Mutating a minibinder against a bacterial VOC domain protein

The target, a bacterial VOC domain-containing protein: MKYTCTVIAVADIKTARKFYEDLFGLEVFQDYGRNIAFTCGLALQQDFDWLVNLPKEKVLKKSNNAEIVFEEQDFDGFLRRLEEYPDMEYLGEVIEHSWSQRVIRFYDPDGHIIEVGEDMKMVIKRFLASGMTMEEISVKMDASVEDLTKLLDSECMVDE

The starting design, a 93-residue minibinder: SKNRRFPSGRTDAENKKLKQKYLKQQKKAIKKLRKALKKLDEDSRAYFVADFAVVGGSAEAEYIEEHPDENDDDDVEHAQNAANSLQKVLDSL

Folding the sequences together gives this model.
């Protein structure tokens, strides 16, 4: 068994592609016209009702039963970028979890829930910069010093 | 008739002809990719890419065959993009 992609229903493939490319910087893996797959494993499908053989009215907008989750390294910068989308429909205001991660949720153009959360490495670095020790951070974030150290040592490298 | 040219400057009939040209290219590439899959290692990156393309490309080809009267500029563009993507995968083998 191989997981290959998650396909979400979109009304207009051009509009949906532009939204995900512009806001999240996703890269297209393959484009089949009414279906576009991104390298990350998210795929967009225009005419989804045809694909899955359902009546159009059974393809529900705002079903509210799934979310697409991103992490952002510059969370405050991302919030400023959201101001460029005055018609964005938010589920709520920015919240902060008990482990100090900030999160914002909103709908994409087709009514899919998107969650954008603060990159946990940046949360740890912010606490270190404020003068906290790893032991103090461990208590605050409810995570072992070992796990926090592993997060800080992790890197995402894109060689292009 | 009441038919107008699309923003591209093409008529419905001209767009239908282009769409059918791209469909023919899609089906030809899909056939070759299916043959290649029989010879590729199932654990290889090449197998994954070719298999993904056959699944996605076959769905678009089927949609086009089932909707012969959908011939606006976007319908042509979808067909072209699918044909180009399938050919790029085929050429990478």

The site centers on the target's Phe29 to Arg34, a strand running into a loop, with Lys14 and Trp50 on nearby helices. The binder meets it mainly through its second and third helices. All structures and binding outcomes here are computed predictions, not measurements. Each candidate mutates the working design, the best binder so far.

1. Q: Binder Asp75 forms a salt bridge with target Arg34. Is D75E a predicted improvement? A: Yes, and it becomes the working design. Glu75 keeps the bridge, perhaps reaching it more comfortably with an extra carbon, although binder Glu60 loses a hydrogen bond to Arg34's backbone.

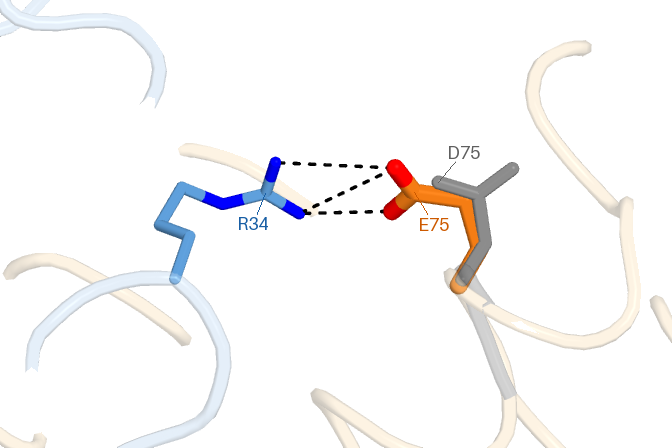
D75E beside target Arg34, with the old side chain gray, the new one orange and target residues blue. The close-ups each come from a single predicted structure, whose polar contacts are dashed; the discussion ignores those that don't recur across predictions.

2. Q: Binder Phe48 rests on target Thr4 and Phe29, and Glu62 on target Trp50. F48L+E62A: keep or toss? A: Toss; predicted binding worsens. Ala62 still meets Trp50, but Leu48 only grazes Thr4 and leaves Phe29. Lost aromatic packing is a plausible cause, though neither mutation is tested alone.

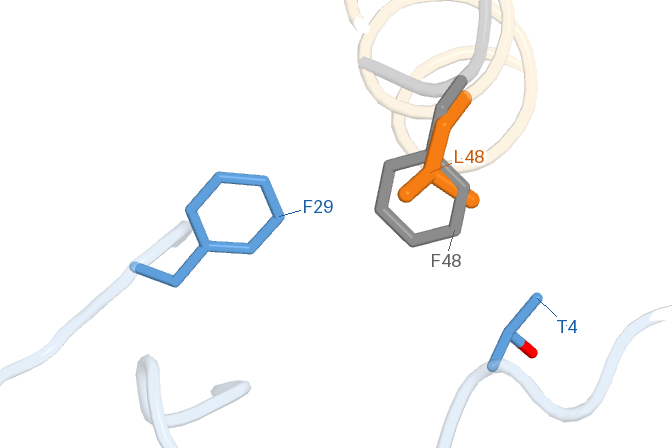
F48L with target Thr4 and Phe29.

3. Q: Binder Glu60 pairs with target Arg34, while Ser85 hydrogen-bonds to the target's Asp31 backbone and touches Tyr32. Is E60W+S85H likely to gain or lose affinity? A: Likely to lose a great deal. No reliable pose emerges; losing the charge pair or crowding position 85 could each be responsible.

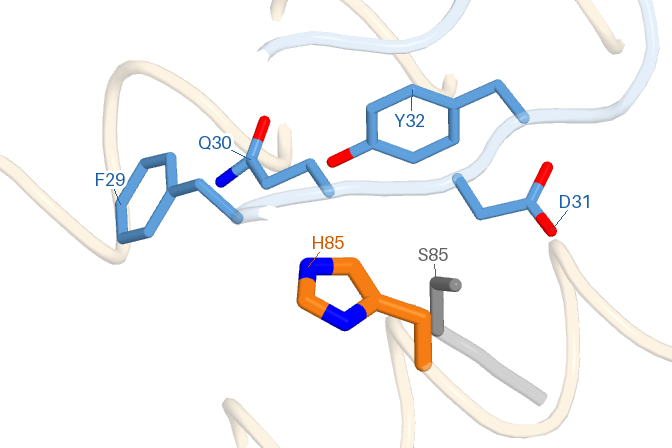
S85H with target Phe29, Gln30, Asp31 and Tyr32.

4. Q: Binder Ala82 sits against target Tyr32, and Glu60 bridges to target Arg34. Would one expect E60K+A82K to bind less well? A: Yes, far weaker binding is expected. The complex cannot be modelled confidently. Lys60 would face a like charge, and Lys82 may not fit.

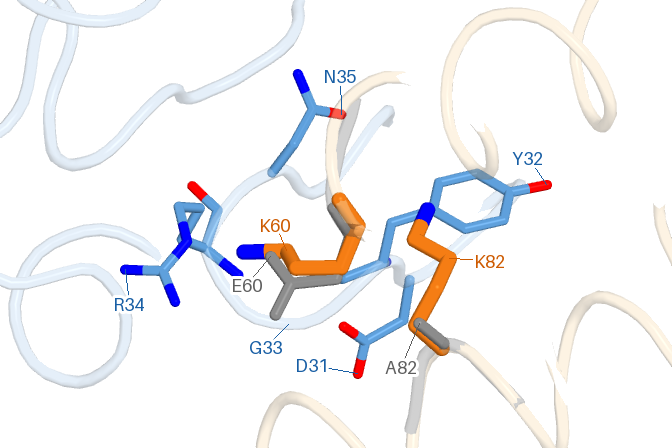
E60K+A82K laid onto the working design's pose, with target Asp31 through Asn35.

5. Q: Binder Asp43 skims target Lys2, and Tyr63 lies against target Arg34, Asp47 and Trp50. Is D43Q+Y63W a predicted improvement? A: No, it's on par, so the working design stays. Gln43 makes no steady contact, while Trp63 keeps all three partners, suggesting that either ring can cover this surface.

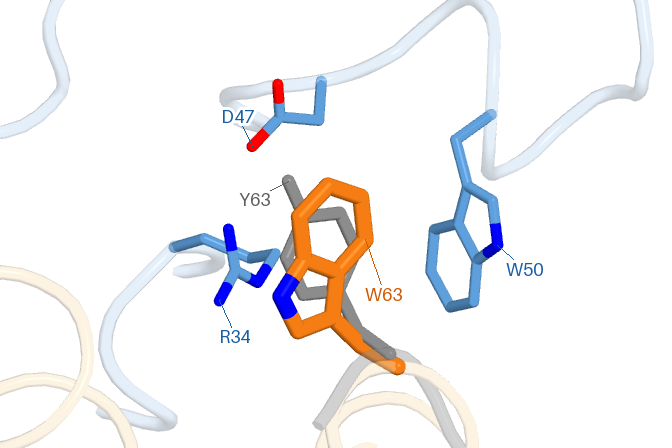
Y63W with target Arg34, Asp47 and Trp50.

6. Q: Binder Asp74 forms a salt bridge with target Lys14 but lies near the like-charged target Asp12. D74F: keep or toss? A: Toss; modelled binding worsens. Phe74 leans on Lys14, but that contact and the relief from repulsion apparently cannot repay the lost bridge.

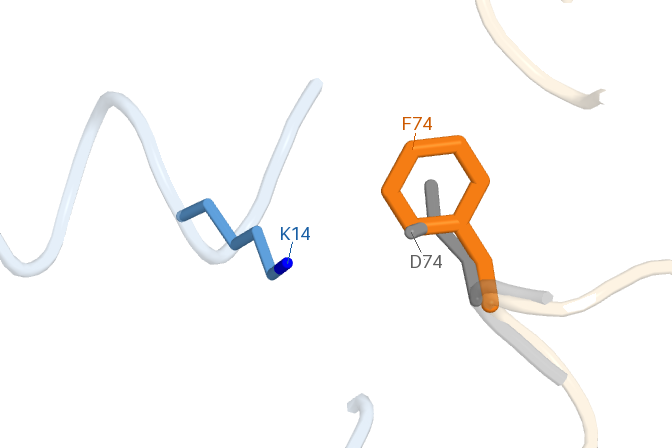
D74F with target Lys14.

7. Q: Binder Glu60 offers its charge to target Arg34. Is E60F likely to gain or lose affinity? A: Likely to lose heavily. Phe60 packs against target Tyr32, Gly33 and Arg34, and binder Tyr63 gains hydrogen bonds to Arg34 and Asp47. This mutation stands alone, so the acid seems to matter more than the added contacts.

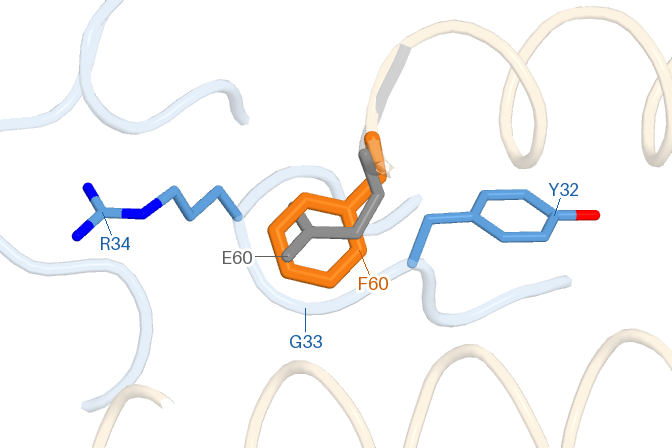
E60F with target Tyr32, Gly33 and Arg34.

8. Q: Binder Glu62 touches target Trp50, and Ala82 touches target Tyr32. Would one expect E62D+A82P to bind less well? A: Yes, much weaker binding is expected. There is no trustworthy pose to inspect. Proline may disrupt the binder's third helix, though Asp62 could contribute.

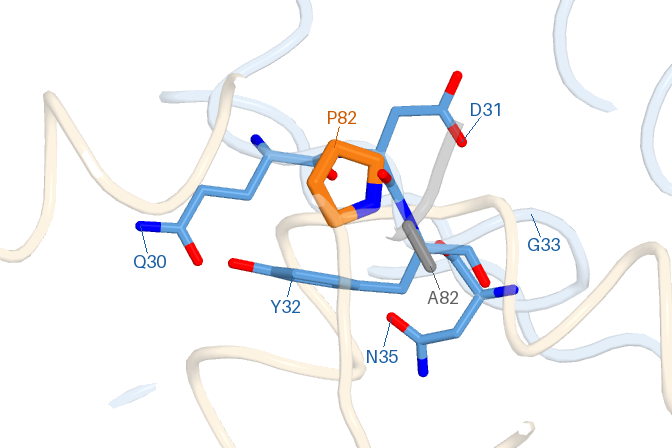
A82P laid onto the working design's pose, with target Gln30, Asp31, Tyr32, Gly33 and Asn35.

9. Q: Binder Glu75 makes a salt bridge to target Arg34. Is E75T a predicted improvement? A: No, it's a step backward. Thr75 hydrogen-bonds to Arg34, and binder Glu60 regains its bond to that residue's backbone, but neutral bonds appear to be poor substitutes for a charge pair.

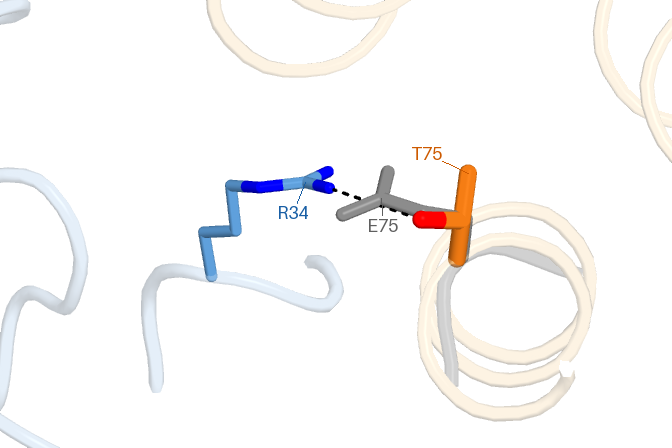
E75T with target Arg34.

10. Q: Binder His78 covers target Gly33 and Arg34, and Ala82 meets target Tyr32. H78T+A82V: keep or toss? A: Toss; predicted binding falls sharply. No dependable pose is found. Both new residues branch close to the backbone, which helices tend to dislike, and valine may also crowd Tyr32.

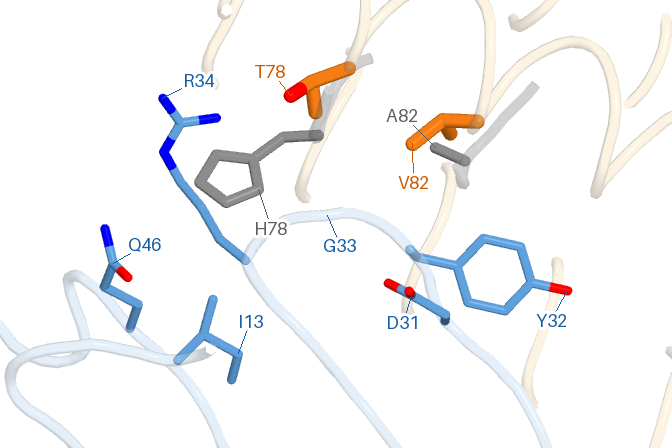
H78T+A82V with target Ile13, Asp31 through Arg34, and Gln46.

11. Q: Binder Asp43 and Gly56 only brush target Lys2 and Tyr32, respectively. Is D43N+G56W likely to gain or lose affinity? A: Likely to gain, and both mutations enter the working design. Asn43 remains marginal, whereas Trp56 nestles among target Cys5, Val7, Tyr32, Asn35 and Leu51. Filling this largely hydrophobic space is the probable explanation, although G56W is not tested separately.

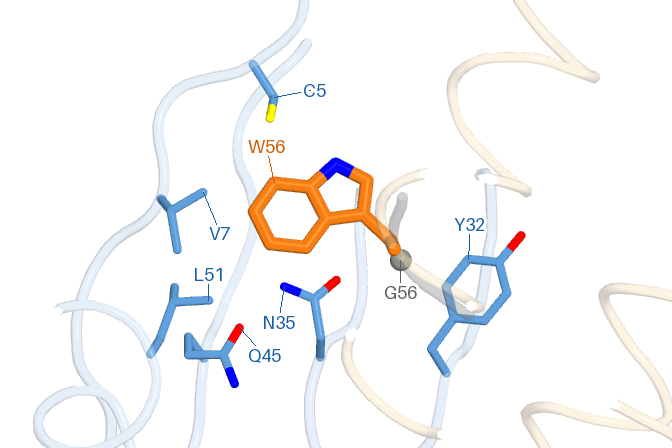
G56W with target Cys5, Val7, Tyr32, Asn35, Gln45 and Leu51.

12. Q: Binder His78 lies over target Gly33 and Arg34. Would one expect H78Y to bind less well? A: No, comparable binding is expected, and His78 stays. Tyr78 keeps both contacts, reaches target Ile13 and hydrogen-bonds to target Gln46. The contacts do not explain why this brings no gain.

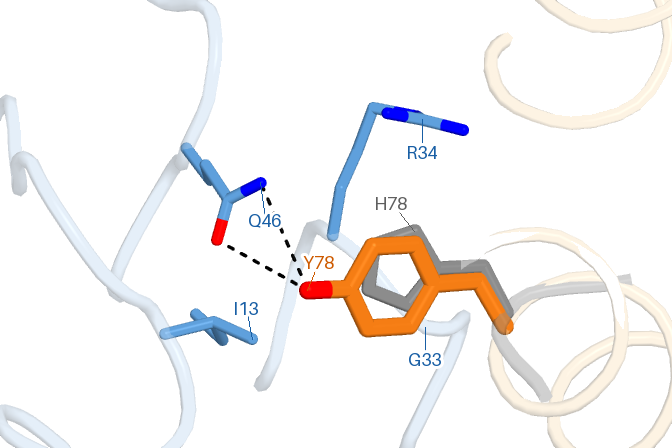
H78Y with target Ile13, Gly33, Arg34 and Gln46.

13. Q: Binder Gly57 just reaches target Tyr32, and Glu60 pairs with target Arg34. Is G57K+E60Q a predicted improvement? A: No, it's a large step backward. Lys57 meets Tyr32 and hydrogen-bonds to the target's Asp31 backbone, but Gln60 loses the salt bridge, and binder His78 and Ser85 lose some packing. The missing charge fits earlier results at position 60, though Lys57 may share the blame.

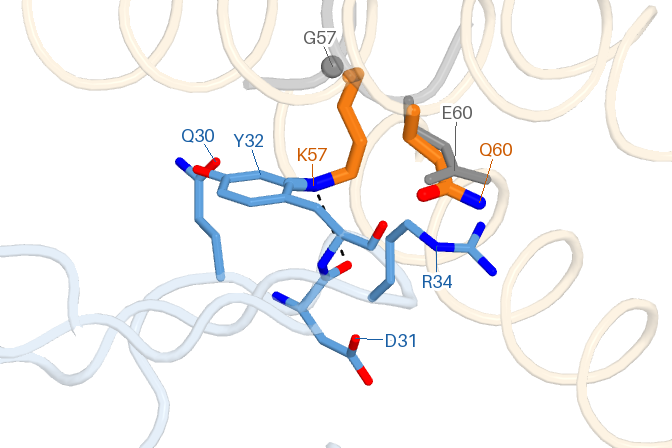
G57K+E60Q with target Gln30, Asp31, Tyr32 and Arg34.

14. Q: Binder Glu75 bridges to target Arg34, and Ala82 rests on target Tyr32. E75Y+A82I: keep or toss? A: Toss; modelled binding is far worse. Tyr75 hardly reaches Arg34, while Ile82 still contacts Tyr32. The lost bridge and the added bulk are both suspects.

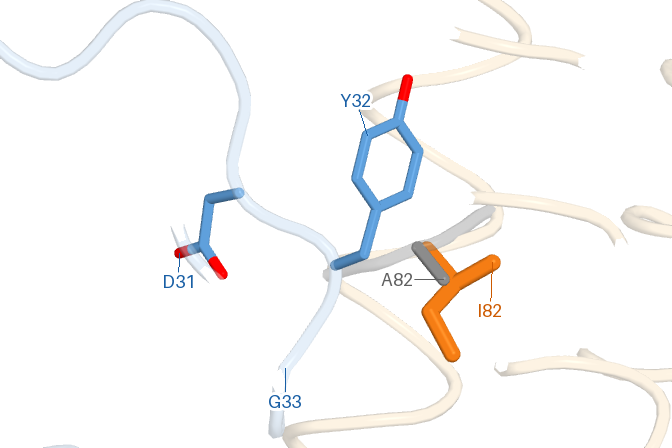
A82I, from the double mutant, with target Asp31, Tyr32 and Gly33.

15. Q: Binder Ala82 presents just a methyl group to target Tyr32. Is A82I alone likely to gain or lose affinity? A: Likely to lose a lot, even with Glu75 retained. Ile82 touches Tyr32, but binder Val49, Trp56 and His78 lose contacts with target Gln30, Asn35 and Arg34, respectively. Extra bulk probably shifts the interface, consistent with every replacement tried at position 82.

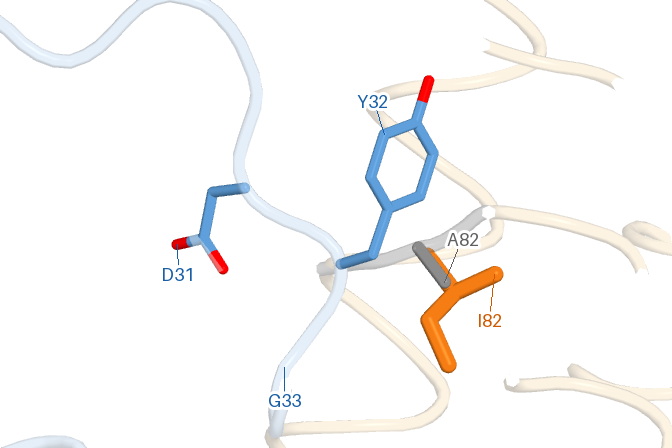
A82I alone, with target Asp31, Tyr32 and Gly33.

The best design overall is candidate 11, carrying D43N+G56W+D75E. It has a confidently modelled interface and is predicted to bind far better than the start.

Its sequence: SKNRRFPSGRTDAENKKLKQKYLKQQKKAIKKLRKALKKLDENSRAYFVADFAVVWGSAEAEYIEEHPDENDDDEVEHAQNAANSLQKVLDSL

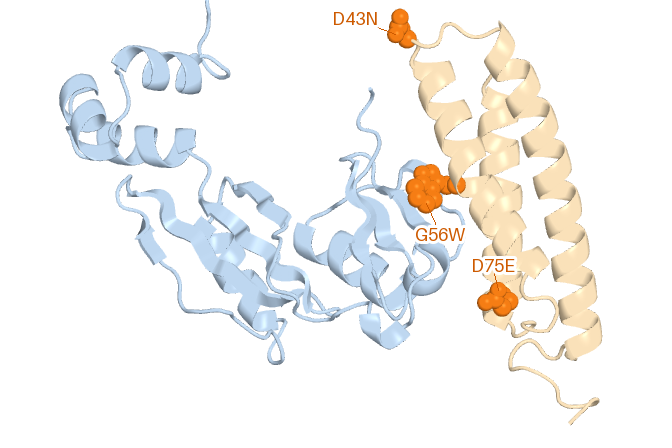
The final complex, with the target pale blue, the binder pale orange and side chains that differ from the start as orange spheres.

So what does this target want? The predictions favor acids facing its positive charges: binder Glu60 and Glu75 at Arg34, and Asp74, alongside the untested Glu77, at Lys14. They also favor aromatic packing along the binder's second helix, with Phe48 and Phe52 over target Thr4 and Phe29, tyrosine or tryptophan at 63 against target Trp50, and probably Trp56 reaching toward target Val7 and Leu51.

On the third helix, histidine and tyrosine fare alike at 78, and Asn81 and Ser85 supply hydrogen bonds to target Asp31. Position 82, against target Tyr32, appears to need alanine's small size. The predictions argue against bulk or proline there, and against trading any of the tested salt bridges for a neutral side chain, even one that touches more of the target.